Nanobody designs against an AAA domain-containing protein from Actinomycetes

Target sequence: MARRVAMVNNKGGVGKSGTTVRLAEGLAKAGKRVFVVDMDPQGNSSQMFGWHYDPAKKQPTISQAIKANTDSDALGSAREVFQPIAWTCDYAERISIAPARLPLENRMSEAGIAGAWRRLEKALDGVDDAVDYTLIDCPPSLFHLTQLGLAAAHDAVIVTEADFYSIEGAKRVRDFIEHKAPKDLANPGLSIRGVIINRYKDTVRQNEQRDSIRRIFGPLVWDPTVKFIEQLATSNNNGISLDESKGDRLPEIRATYELLTQTFLKEIPHP

Starting nanobody, numbered sequentially along the chain: QVQLVESGGGLVQPGRSLRLSCAASGYSRPIVLMAWYRQAPGKQRELVASILDSGRTYYADSVKGRFTISRDNGKNTVYLQMNSLKPEDTAVYYCNVPLTNYWGQGTQVTVSS

Computed backbone of the complex, before any changes:
């Protein structure tokens, strides 16, 4: 059975989808089989894996799998949603994506309905048994779509920046997971396993804010901090792997995510 | 009901050692992160050390190399071994579960000749 990890924040623009994608890449390079569930209607992680909707193919997305659970239990409804990614590197075969599109917003109308927050968990039931990890890329909120991800997850990893509003967002995610998710989502086993500091610029102000994050979260803060590097953003926008990417900063980016992957495997082990 | 109970505080001479313990009870789920804080009179409470259930640690700069945090996951107990104690270490030491913000009542540590 896969270990399900929710990738979360409560502020847009912190690079959570890119972090999700590069962790999935690192895990696949380490020989792990990885499912990624895109739970953001904007579809950023789907696009970063090179997925594009083709209306002629009538491809299902995660929204249909969730919707199937509205009137009765359609356990495992996500089985036909997972698709190969478009990357050409050899480890791409170990990654599958359950993509998102704008119609995923329609699931937000289910907020407040008893049990609706479990519909992603039901959609995944039995689907990810043969993979090592399922990464759930949540939208930048604590609303229903993120709650679907948190209810389905065993662990959470918070992505933040070294700035005031991103840190306040990370605290709100922490407070929700620790004080509300046990009862409100019936998920008392959900635990925070990591905090990743992203888009870091080595300024005096950001150094002070990073120290603040370390005082709040302690050893939950993973090393290394991910620097702001334009070539990483270019790789994300092009929807390709880091091995397919070009640039003089790419070796540094690959090394950063190799180290973060080692920490991921240590803190979120799966036999 | 969650309860954190510290023990092991006392009066010691500079350069000596002291070991603090904190037992957590009434917690119905795994405790991921446990921590020690301290508060000297007239000062703000400050982080001393913290430890994950995996064994990863964090130490304040002022105590690195002198203090060691450890835990027994089966007993939900965290320890603080304090070596080479200085008068500046004099404080009330609090056990804390940072993610849920539960606190113990504290134990006094006094380092003086």
């Amino acid at each position: 059975m896969a270990r399900r990890v929710a990738m979360v924040n409560n502020k847009g623009g912190v690079g959570k989808s890119g972090t999700t994608v590069r962790l999935a890449e690192g895990l696949a390079k380490a020989g792990k089989r990885v499912f990624v569930v895109d739970m953001d209607p904007q579809g950023n992680s789907s696009q970063m894996f090179g997925w594009h909707y083709d209306p002629a193919k009538k491809q299902p997305t995660i929204s249909q799998a969730i919707k199937a659970n509205t009137d009765s239990d359609a356990l495992g409804s996500a089985r036909e949603v997972f698709q190969p990614i478009a990357w050409t590197c050899d480890y791409a075969e170990r990654i599958s994506i359950a993509p998102a599109r704008l119609p995923l917003e329609n699931r937000m109308s289910e907020a407040g309905i008893a049990g609706a927050w479990r519909r992603l968990e039901k959609a995944l039931d039995g689907v990810d048994d043969a993979v090592d990890y399922t990464l759930i890329d949540c939208p930048p909120s604590l609303f229903h779509l993120t709650q679907l991800g948190l209810a389905a997850a065993h662990d959470a990893v918070i992505v933040t920046e070294a700035d005031f509003y991103s840190i306040e967002g990370a605290k709100r995610v922490r407070d929700f997971i620790e004080h509300k998710a046990p009862k409100d989502l019936a998920n008392p086993g959900l635990s925070i396993r990591g905090v990743i500091i992203n888009r870091y610029k080595d300024t005096v102000r950001q150094n002070e804010q990073r120290d603040s994050i370390r005082r709040i979260f302690g050893p939950l803060v993973w090393d290394p901090t991910v620097k702001f590097i334009e070539q990483l953003a270019t790789s994300n926008n092009n929807g390709i792997s880091l091995d397919e990417s070009k640039g003089d900063r790419l070796p540094e980016i690959r090394a950063t995510y190799e180290l973060l992957t080692q920490t991921f495997l240590k803190e979120i082990p799966h036999p | 009901q969650v309860q954190l109970v510290e023990s092991g505080g006392g009066l010691v001479q500079p350069g000596r050692s002291l070991r603090l313990s904190c037992a957590a009870s009434g917690y119905s789920r795994p405790i991921v992160l446990m921590a020690w804080y301290r508060q000297a009179p007239g000062k703000q409470r400050e982080l001393v050390a913290s430890i994950l259930d995996s064994g990863r640690t964090y130490y304040a700069d002022s105590v690195k190399g002198r203090f060691t945090i450890s835990r027994d996951n089966g007993k939900n107990t965290v320890y603080l071994q304090m070596n080479s104690l200085k008068p500046e270490d004099t404080a009330v030491y609090y056990c804390n579960v940072p993610l849920t913000n539960y606190w113990g009542q504290g134990t006094q540590v006094t380092v003086s000749s």

All structures and outcomes described here were predicted by computation, and none was measured in an assay.

The first design made the substitution L99F in the nanobody's CDR3, where the leucine lay against target R174, E178 and L220. The result was a large predicted gain, and it became the current lead. The phenylalanine kept those neighbors, reached target F217 and formed a backbone hydrogen bond to target H179. The larger aromatic ring probably filled the hydrophobic patch at F217 and L220 more completely.

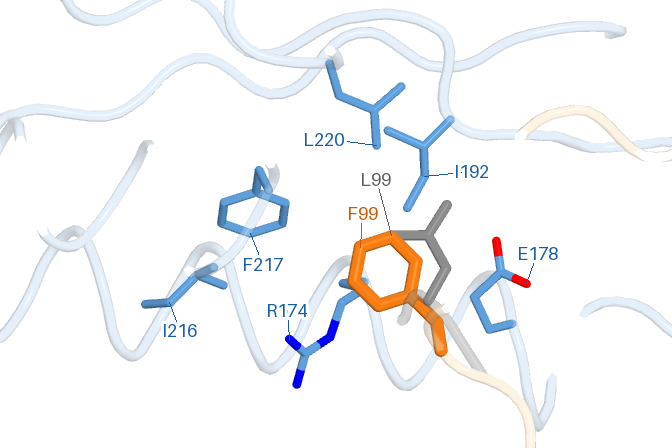
L99F beside target R174, E178, F217 and L220, with the old side chain gray, the new one orange and target residues blue. Dashes in these pictures mark polar contacts in a single prediction; some don't hold up in repeat predictions, and the text doesn't count them.

P98N+N101H changed two CDR3 residues that had no steady contact with the target. This design outperformed the current lead in silico and replaced it. N98 only grazed target E178, while H101 rested against target H179 and hydrogen-bonded to it. That contact is a plausible source of the gain, although removing the proline may also have helped the loop.

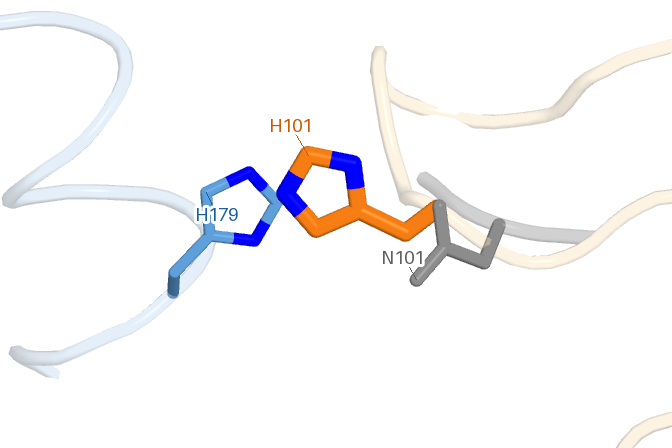
N101H next to target H179.

Next came R29K+S50D+L52V. In CDR1, R29 formed a salt bridge with target E178 and hydrogen bonds to the backbone of E178, P188 and L190; in CDR2, S50 touched target P219, and L52 covered P219 and L220. The calculation strongly disfavored the combination, which was dropped. No reliable binding mode emerged. Lysine cannot reproduce arginine's spread of hydrogen bonds, aspartate puts a charge beside a nonpolar ring, and valine has less reach than leucine, so any of them could have contributed.

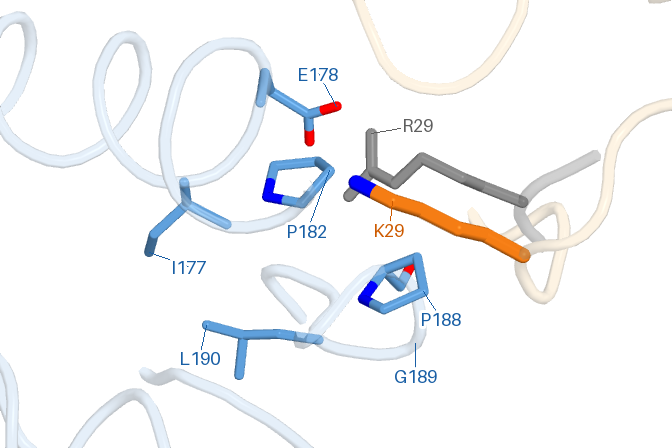
R29K among target I177, E178, P182, P188 and L190.

D53K+R56Y altered two charged CDR2 residues. D53 paired with target R193, while R56 paired with target E267 and hydrogen-bonded to the backbone of P219 and V221. A large predicted loss followed, leaving the current lead in place. The nanobody could not be placed with confidence, perhaps because both salt bridges were removed and the lysine would face a positive arginine.

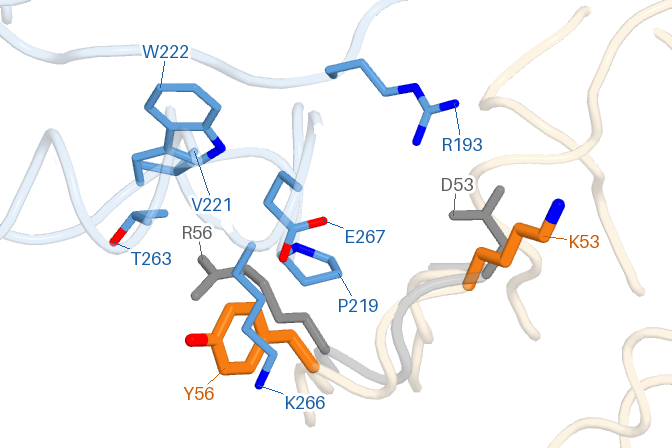
R56Y and D53K near target R193, P219, V221 and E267.

In Y27R+L52Y, the CDR1 tyrosine being replaced only brushed target E178, whereas L52 sat on target P219 and L220. The design underperformed badly in silico and was set aside. Its position on the target was uncertain. A tyrosine may be too bulky for the space at 52, but the arginine's effect could not be separated out.

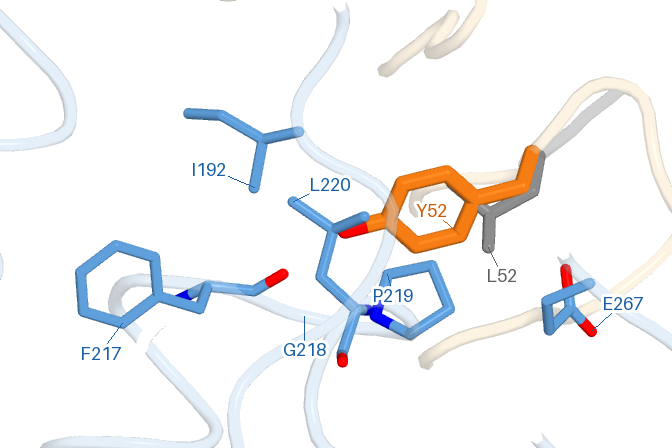
L52Y laid onto the earlier design's pose, near target F217, P219 and L220.

T100G removed a CDR3 side chain that made only glancing contact with target H179. The calculation favored it, and it became the current lead. Glycine scarcely touched H179 either, but neighboring F99 recovered its backbone hydrogen bond to that residue, which had lapsed with P98N+N101H. Glycine's conformational freedom may have let the loop settle more comfortably.

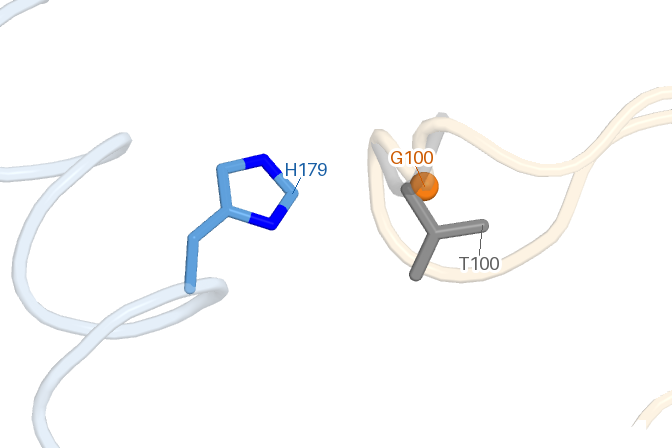
T100G beside target H179.

Y58W enlarged a CDR2 residue that lay across target R214, R215, G218 and P219. The prediction was essentially unchanged, and the current lead stayed. Tryptophan covered the same residues, suggesting that either ring served this surface about equally well.

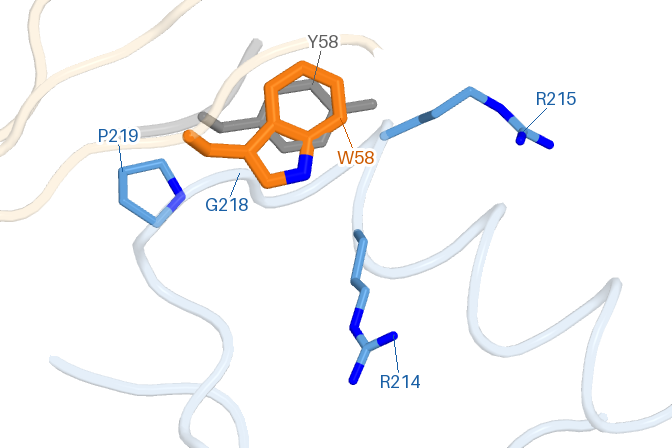
Y58W against target R214, R215, G218 and P219.

D53E+F99L lengthened the acid paired with target R193 and restored leucine where F99 contacted target R174, F217, L220 and H179. This gave a predicted loss and was not kept. E53 preserved the salt bridge, but L99 lacked the L220 contact and the backbone hydrogen bond to H179. The first design makes the missing ring the likelier cause, though a cost from the longer acid cannot be excluded.

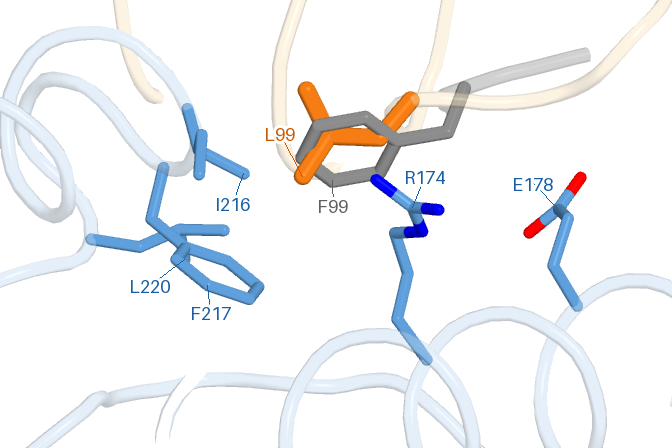
F99L near target R174, F217 and L220.

L33A+T57I+Y58W involved a CDR1 leucine resting on target P219, a CDR2 threonine at the fringe of the same proline, and the tyrosine spanning target R214, R215, G218 and P219. The design outperformed the current lead in silico, and all three substitutions were carried forward. A33 made no steady contact, I57 remained peripheral, and W58 kept the tyrosine's partners. Elsewhere, nanobody Y27 gained a hydrogen bond to target E178, R29 shifted a hydrogen bond from the backbone of E178 to that of I177, and F99 lost its contacts with R174 and H179. Since Y58W alone had been neutral, the gain presumably needed one or both of the other changes, but the local contacts do not explain it.

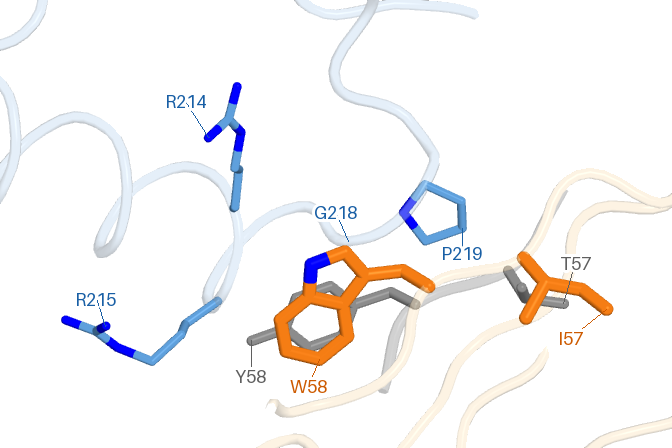
Y58W and T57I near target R214, R215, G218 and P219.

S50L replaced the small CDR2 serine touching target P219. It was strongly disfavored by the calculation and discarded. No dependable complex was obtained. Although leucine suits a proline chemically, there was probably too little room for it, with nanobody L52 and W58 already gathered around that ring.

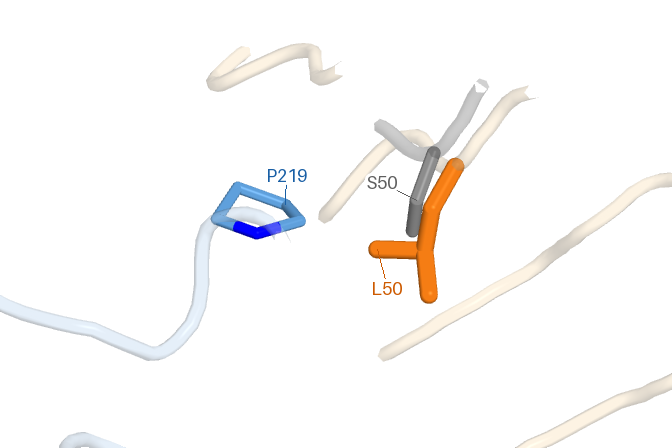
S50L beside target P219.

P30D+R56L changed a CDR1 proline lying on target G189 and the arginine that gripped the backbone of target P219 and V221, by then with D223 as its salt-bridge partner. The predicted loss was large, and the current lead was retained. D30 only skimmed target S191, and L56 hardly reached target P219 and E267. Leucine can supply neither arginine's charge nor its hydrogen bonds, a likely reason for the decline, though losing the rigid proline may have added to it.

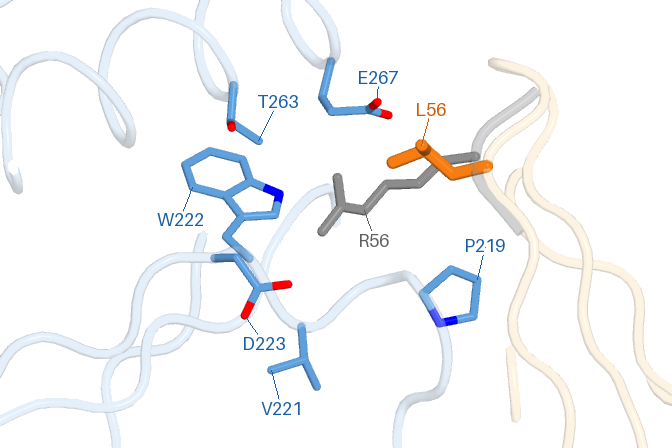
R56L near target P219, V221, D223 and E267.

D53N+N98H+F99W altered the aspartate paired with target R193, the asparagine now hydrogen-bonded to target E178, and the phenylalanine on target F217 and L220. It underperformed by a wide margin in silico and was not adopted. H98 and W99 kept their predecessors' contacts, with W99 also reaching target R174, while N53 reduced the salt bridge to a hydrogen bond. In CDR1, Y27 and R29 lost some of their hold. The missing charge may have mattered, or the larger CDR3 side chains may have displaced the neighboring loop.

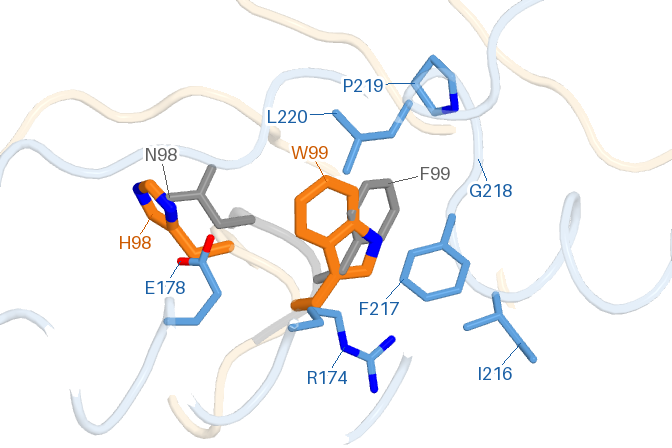
F99W and N98H near target R174, E178, F217 and L220.

S54G+W58F+F99Y changed the CDR2 serine hydrogen-bonded to target E267, the tryptophan over target R214, R215, G218 and P219, and the ring on target F217 and L220. Here the calculation gave a large loss, so the current lead stood. G54 lost contact with the target, F58 touched the same residues with a smaller ring, and Y99 added a hydrogen bond to the backbone of F217. The lost bond to E267 was the most visible cost, but this design alone could not assign the cause.

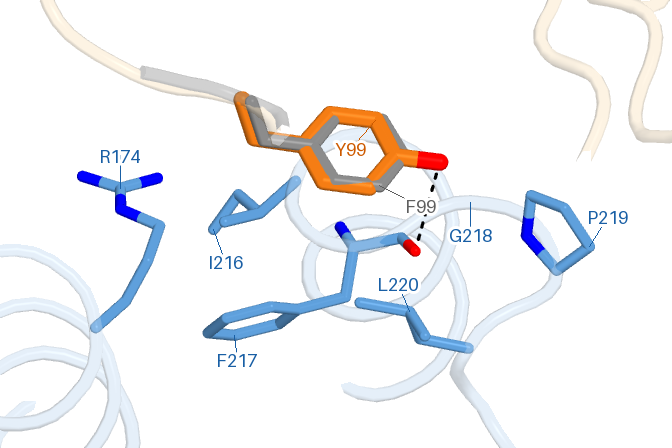
F99Y, from the combined design, near target F217 and L220.

F99Y was then made by itself, again at the ring contacting target F217 and L220. It was neither favored nor disfavored, and the current lead kept its phenylalanine. Tyrosine retained the packing and bonded to the F217 backbone without net benefit, perhaps because the hydroxyl had to give up water to do so. This pointed to S54G, W58F or both as the source of the preceding loss.

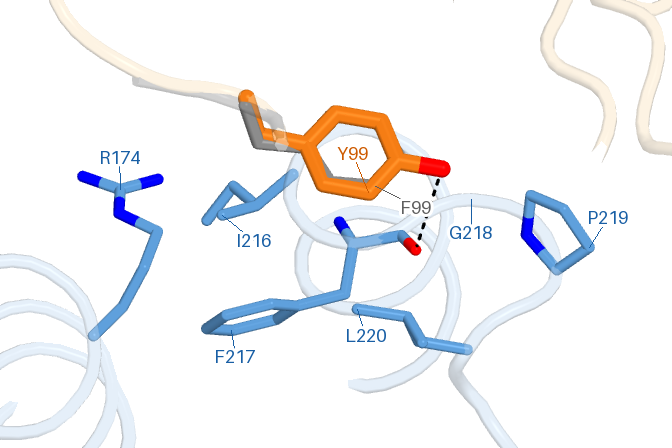
F99Y as a single substitution, near target F217, G218 and L220.

W58E put an acid in place of the ring covering target R214, R215, G218 and P219. The design fell far behind in silico and was not retained. E58 formed a salt bridge with R214 and still touched G218 and P219, but lost R215, and nanobody D53 ended up near the like charge of target E267. An exposed ion pair apparently could not replace the broad packing of tyrosine or tryptophan, even beside two arginines.

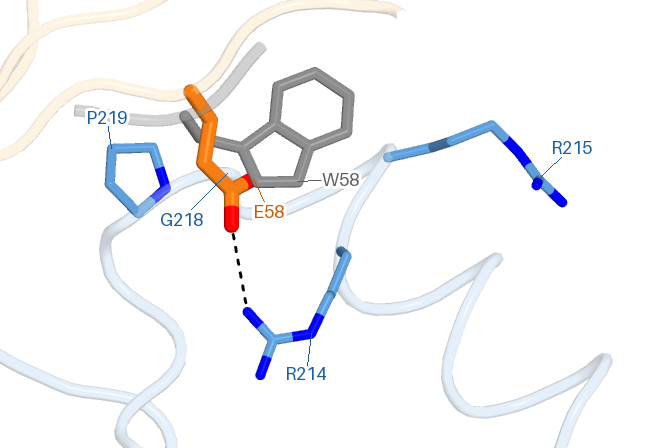
W58E against target R214, R215, G218 and P219.

The best design overall was therefore the one produced by L33A+T57I+Y58W, which also carried P98N+L99F+T100G+N101H. It showed a large predicted gain over the starting nanobody and had a confidently modelled interface.

Final sequence: QVQLVESGGGLVQPGRSLRLSCAASGYSRPIVAMAWYRQAPGKQRELVASILDSGRIWYADSVKGRFTISRDNGKNTVYLQMNSLKPEDTAVYYCNVNFGHYWGQGTQVTVSS

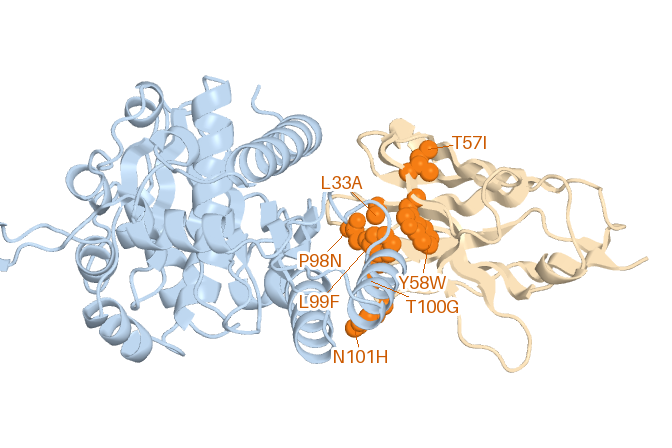
The whole final complex, with the target pale blue, the nanobody pale orange and side chains that differ from the start as orange spheres.

For this target, the predictions favor close packing around the stretch from R214 to L220, with polar anchors on either side. The clearest preferences are for phenylalanine or tyrosine at nanobody position 99, against target F217 and L220, and tyrosine or tryptophan at 58, across target R214 to P219. Serine at 50 and leucine at 52 complete the packing on target P219. In CDR3, glycine is favored at 100, and the N98 and H101 pair engages the target helix bearing D175, E178 and H179.

The modelled anchors are nanobody R29 for target E178 and the nearby backbone, D53 for target R193, S54 for target E267, and R56 for the P219 and V221 backbone and a neighboring acid. Every design that altered one of these, or L52, lost ground, although each carried other substitutions too, so their individual importance remains an inference. The predictions argue most directly against leucine's bulk at 50, leucine in place of the ring at 99, and trading the ring at 58 for a negative charge.